Shaping a nanobody against an Spx/MgsR family regulator

The surface this nanobody covers is part helix and part loop, with leucine, valine and methionine side chains set among polar and charged ones. It belongs to the target, an Spx/MgsR family transcriptional regulator from Bacillota.

Target sequence: MLNIYEYPTCSTCRKAKKLLTENNIEATYYNVKEKTPTVDEFKKIIETFDLPLKKLFNTSGLVYKELGLKDKLATLSLDDALKLLHENGMLIKRPLAFDFKNDILLLGYKEEVWEKALL

Starting nanobody: EVQLVESGGGLVQPGRSLTLSCAASGFDISEYAMGWYRQAPGKQRELVAAIIEGYIYYIDSVRGRFTISRDNAKNSIYLQMNSLRPEDTALYYCARSDSGGVDVEDIDYWGQGTQVTVSS

Residues are numbered sequentially along each chain, not by an antibody scheme. All structures, and all verdicts on binding, are computed rather than measured. Each step makes one swap in the binder and compares it with the baseline, the best design so far.

Problem: Is Val102Ile, in CDR3, likely to hurt the interaction with the target?

Solution: No, predicted binding stays about the same. Either residue rests against target Leu62 and Lys65 and forms a backbone-to-backbone hydrogen bond with target Ser60. The extra carbon finds no new partner, and valine stays.

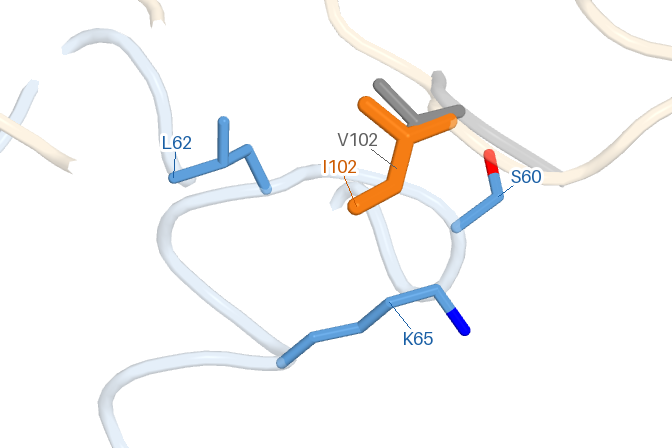
Val102Ile beside target Ser60, Leu62 and Lys65, with the old side chain gray, the new one orange and target residues blue. The close-ups each come from a single predicted structure, whose polar contacts are dashed; the text goes by what most predictions agree on, which may be fewer bonds.

Problem: Does Tyr55Ser, in CDR2, bring stronger predicted binding than the baseline's?

Solution: No, binding is predicted to weaken. Tyrosine covers target Leu62 and Val63, whereas the serine variant cannot be placed reliably. Serine is probably too small and polar to cover this hydrophobic pair, and the swap is dropped.

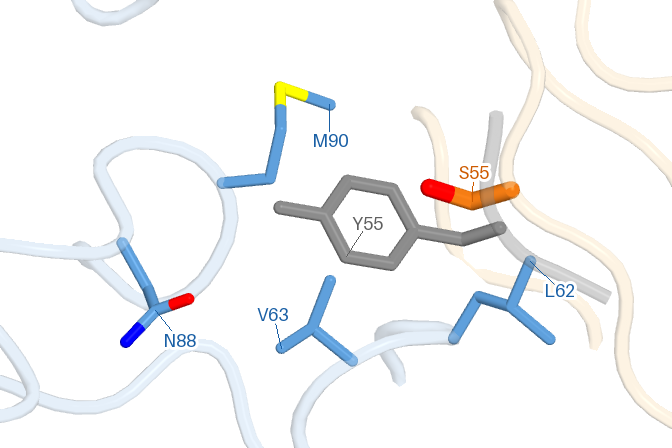
Tyr55Ser with target Leu62, Val63, Asn88 and Met90.

Problem: Would Ile56Gln, in CDR2, be worth keeping for binding purposes?

Solution: Not especially; computed binding barely changes, so isoleucine stays. Both residues only graze target Leu62 and Glu66. That glutamate loses its packing with binder Tyr57 and its salt bridge with framework Arg63, which suggests that neither contact matters much.

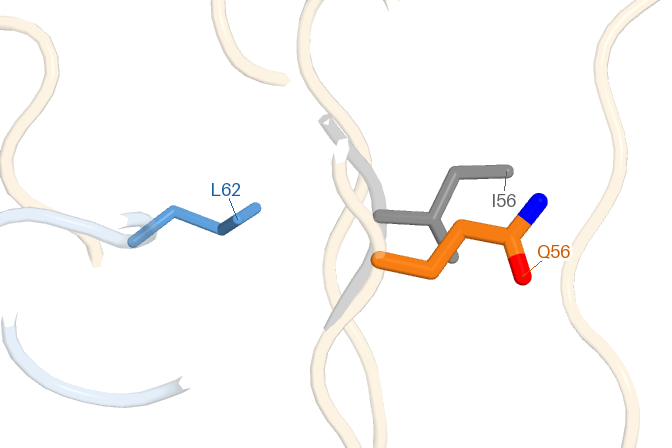
Ile56Gln near target Leu62.

Problem: What does Gly101Glu, in CDR3, do to binding?

Solution: It leaves predicted binding essentially unchanged. Glutamate settles against target Asn58, Ser60 and Gly61, which glycine only brushes. However, binder Asp98 loses its hold on target Ser11, and binder Arg63 its salt bridge. Gains and losses may cancel, and glycine remains.

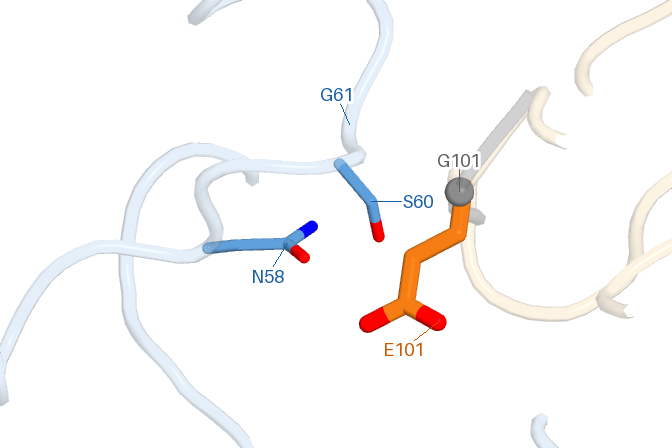
Gly101Glu with target Asn58, Ser60 and Gly61.

Problem: Is Tyr57Leu, in CDR2, likely to harm the interaction?

Solution: Yes, it is predicted to. Tyrosine lies against target Leu62, Lys65 and Glu66, while the leucine variant yields no dependable arrangement. Leucine is hydrophobic but lacks the flat ring and hydroxyl, so greasiness alone seems insufficient. Tyrosine is retained.

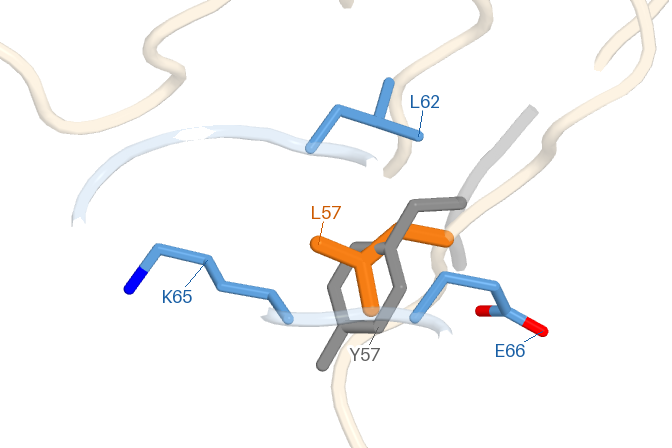
Tyr57Leu with target Leu62, Lys65 and Glu66.

Problem: Does Asp98Glu, in CDR3, improve on the baseline?

Solution: No, modelled binding weakens, and aspartate stays. It sits against target Ser11 and hydrogen-bonds to it. Glutamate keeps the charge but is one carbon longer, which may spoil that geometry, although its own contacts are uncertain.

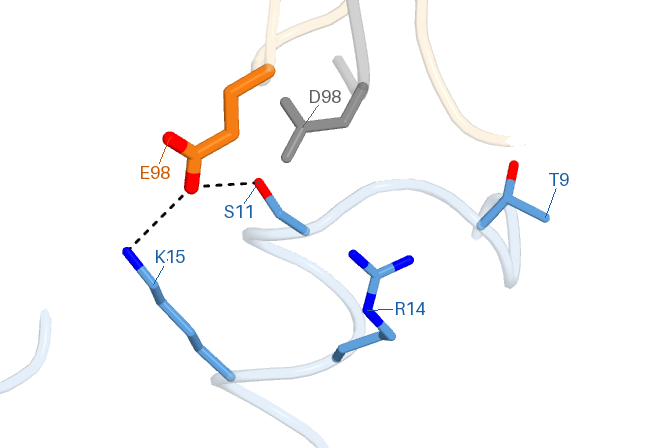
Asp98Glu with target Thr9, Ser11, Arg14 and Lys15.

Problem: If Ala50Tyr were adopted in CDR2, would it be worth keeping?

Solution: No, predicted binding declines sharply. Alanine just reaches target Leu62, and the tyrosine variant has no trustworthy placement. A plausible reading is that a large ring cannot fit where a methyl group sits. Alanine remains.

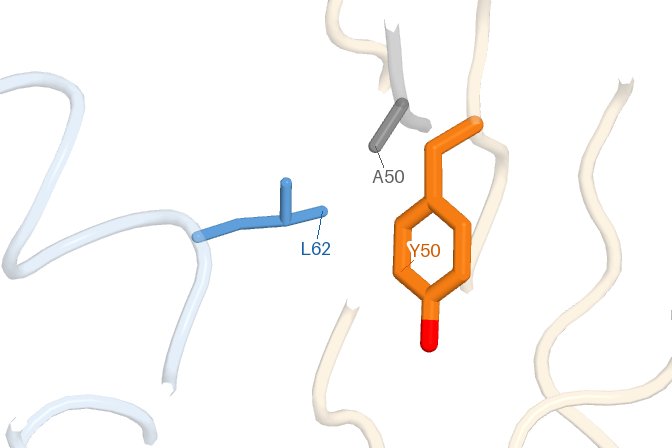
Ala50Tyr near target Leu62.

Problem: Explain what Tyr55Ile, in CDR2, does to binding.

Solution: It leaves computed binding about level, so the baseline stands. Isoleucine keeps contact with target Leu62 and trades target Val63 for Glu66, which parts from binder Tyr57 and Arg63. Unlike serine, it apparently offers enough nonpolar bulk to replace the ring.

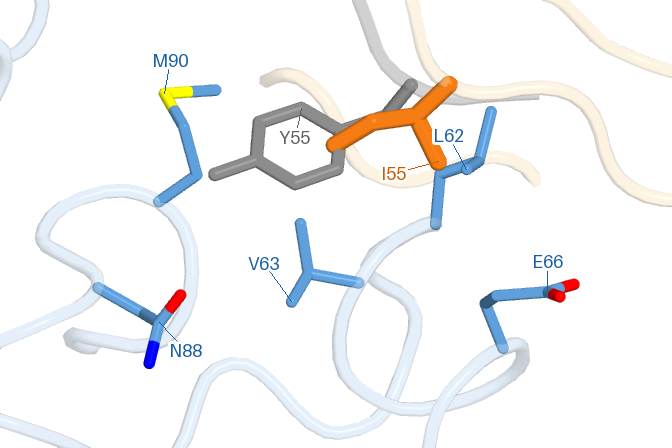
Tyr55Ile with target Leu62, Val63, Glu66, Asn88 and Met90.

Problem: Is Tyr57Glu, in CDR2, likely to hurt binding?

Solution: Yes, the predicted loss is large, and the swap is dropped. The ring that meets target Leu62, Lys65 and Glu66 is gone, and no reliable binding arrangement emerges. Glutamate could in principle pair with the lysine, but a negative charge near the leucine and another glutamate probably compounds the lost packing.

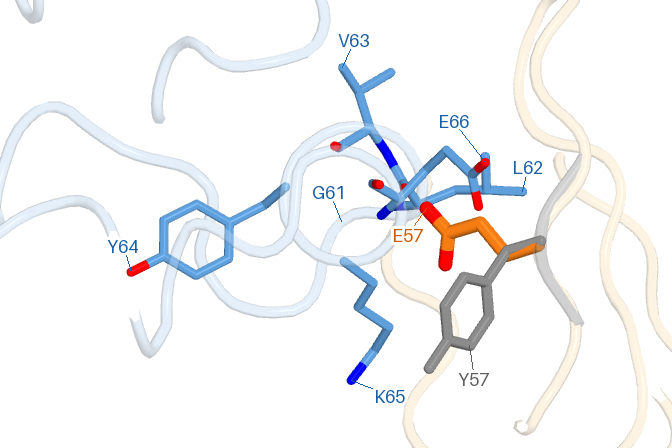
Tyr57Glu laid onto the earlier design's pose, beside target residues Gly61 through Glu66.

Problem: Does Ala33Val, in CDR1, give stronger predicted binding than the baseline's?

Solution: Yes, stronger binding is predicted. Alanine has no consistent target contact, while valine lightly touches target Tyr7, Leu62 and Met90. Binder Asp98 also gains a backbone hydrogen bond to target Thr9, while losing its packing against target Ser11. The branched side chain may fill a small hydrophobic gap. Val33 joins the baseline.

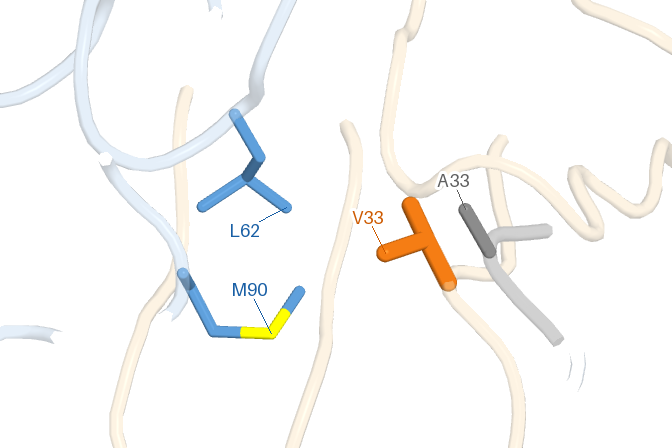
Ala33Val with target Leu62 and Met90.

Problem: Would Tyr55His, in CDR2, be worth adopting?

Solution: Yes, modelled binding improves. In this baseline, tyrosine covers target Leu62 and Val63 and hydrogen-bonds to target Asn88. Histidine covers the same pair but instead touches and hydrogen-bonds to target Glu66, while binder Val33 settles onto target Leu62. The smaller ring seems to preserve the packing while reaching a better polar partner. His55 is carried forward.

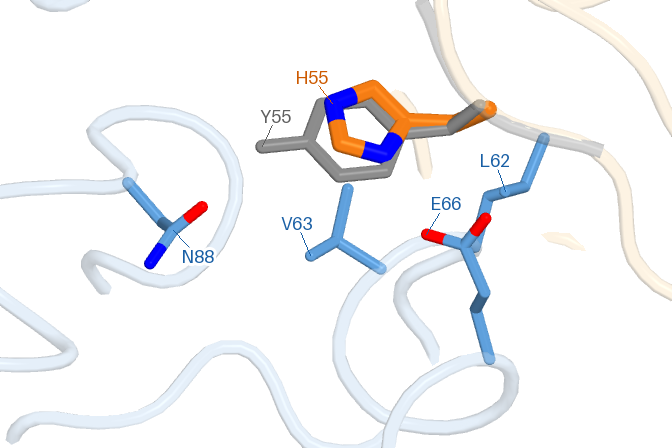
Tyr55His with target Leu62, Val63, Glu66 and Asn88.

Problem: What does Ala50Asp, in CDR2, do to binding?

Solution: It impairs predicted binding, so alanine stays. Alanine now rests on target Leu62, and so does aspartate, so contacts alone do not explain the result. The likely cost is stripping water from a charged group beside a hydrophobic side chain.

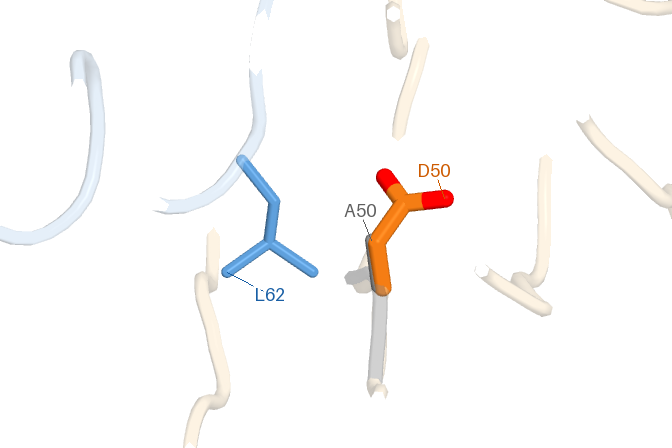
Ala50Asp near target Leu62.

Problem: Is Ile52Phe, in CDR2, likely to hurt the interaction?

Solution: No, it is expected to help. Isoleucine in this baseline leans on target Met90, while phenylalanine reaches both Met90 and target Lys33. The salt bridge from binder Glu53 to that lysine, present in the starting design, also returns. The broad ring may steady the lysine's long side chain for pairing. Phe52 enters the baseline.

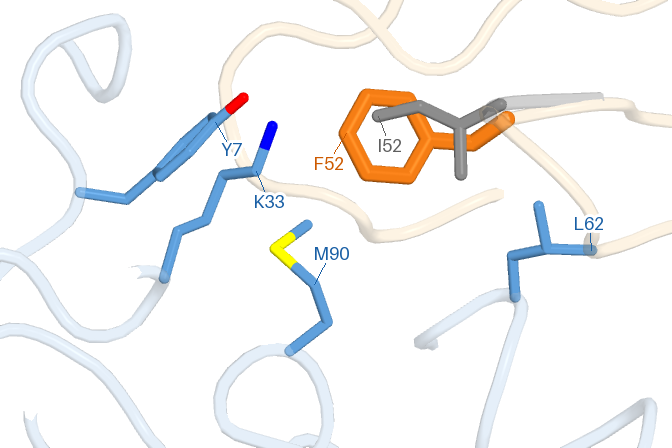
Ile52Phe with target Tyr7, Lys33, Leu62 and Met90.

Problem: Does Gly54His, in CDR2, strengthen predicted binding?

Solution: No; computed binding roughly matches the baseline's. Either residue only skims target Glu66, so the added ring appears to have little to engage. Glycine is kept.

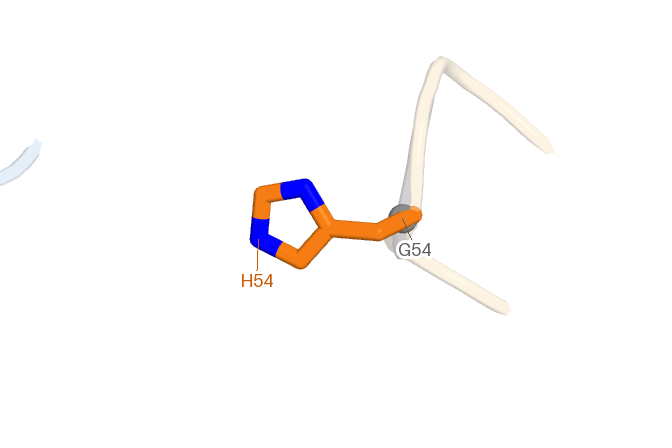
Gly54His, with no target residue close enough to be drawn.

Problem: If His55Tyr were adopted now, in CDR2, would it be worth keeping?

Solution: No, predicted binding declines. Tyrosine still contacts target Leu62, Val63 and Glu66, but its hydrogen bond goes to target Asn88 instead of Glu66. Backbone hydrogen bonds from binder Ile56 to target Glu66 and from binder Asp98 to target Thr9 also vanish. Histidine stays, its advantage apparently lying in hydrogen bonding more than coverage.

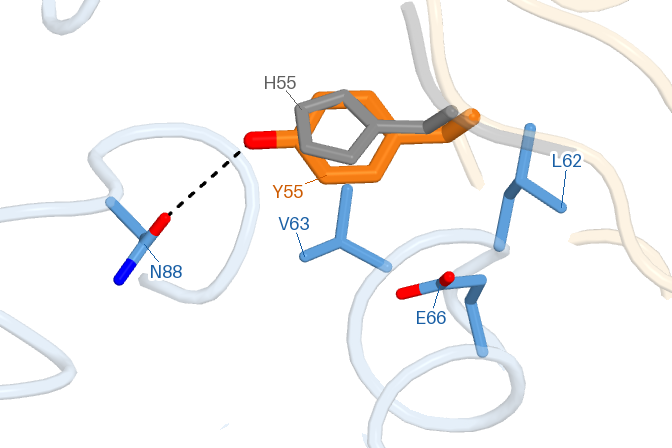
His55Tyr with target Leu62, Val63, Glu66 and Asn88.

Problem: Explain what Tyr57Arg, in CDR2, does to binding.

Solution: It impairs modelled binding. Tyrosine now lies against target Lys65 alone. Arginine keeps that contact and adds a hydrogen bond to the lysine's backbone, but binder Asp98 loses its backbone bond to target Thr9. Like charges may repel here, though the feature shared with the leucine and glutamate swaps is loss of the ring. Tyrosine stays.

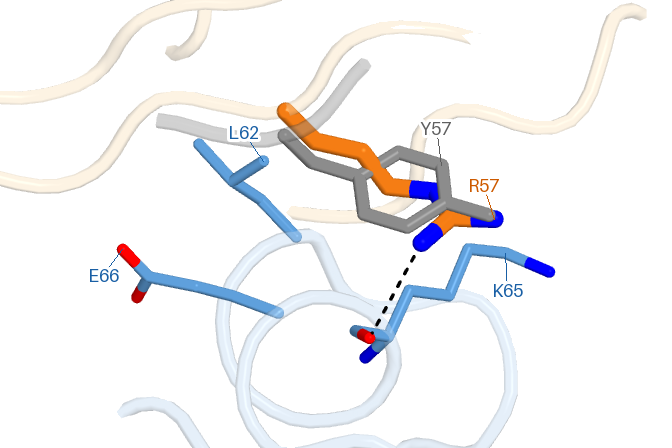
Tyr57Arg with target Leu62, Lys65 and Glu66.

The best design overall is Ala33Val + Ile52Phe + Tyr55His. It is predicted to bind far better than the start, and its interface is modelled with confidence.

Final sequence: EVQLVESGGGLVQPGRSLTLSCAASGFDISEYVMGWYRQAPGKQRELVAAIFEGHIYYIDSVRGRFTISRDNAKNSIYLQMNSLRPEDTALYYCARSDSGGVDVEDIDYWGQGTQVTVSS

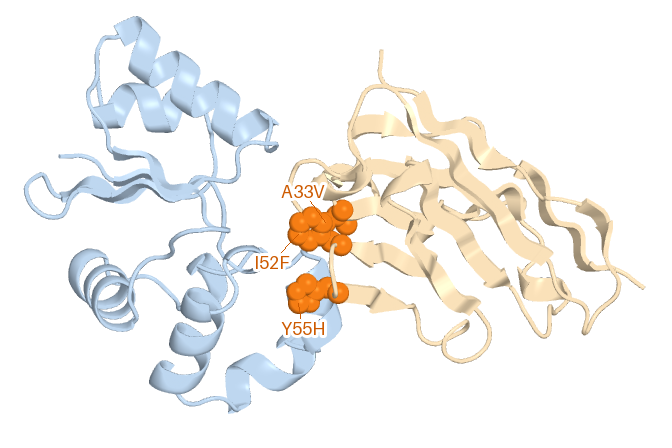
The whole final complex, with the target pale blue, the binder pale orange and the side chains that differ from the start as orange spheres.

The predictions favor a binder that covers target Leu62, Val63 and Met90 with well-sized side chains while engaging the neighboring charges. That means valine at binder position 33, phenylalanine at 52 beside the salt bridge from Glu53 to target Lys33, histidine at 55 to combine packing with a hydrogen bond to target Glu66, and tyrosine at 57 against target Lys65. In CDR3, the short Asp98 suits target Thr9 and Ser11, and valine or isoleucine serves at 102. Binder Asp103 and Asp106 make polar contacts with target Lys65 and Ser60 respectively, though neither is tested by a swap.

The predictions disfavor a bulky ring or an acid at binder position 50, serine at 55, leucine or a charged residue at 57, and a longer acid at 98. The swaps tried at the lightly engaged positions 54, 56 and 101 offer no predicted gain.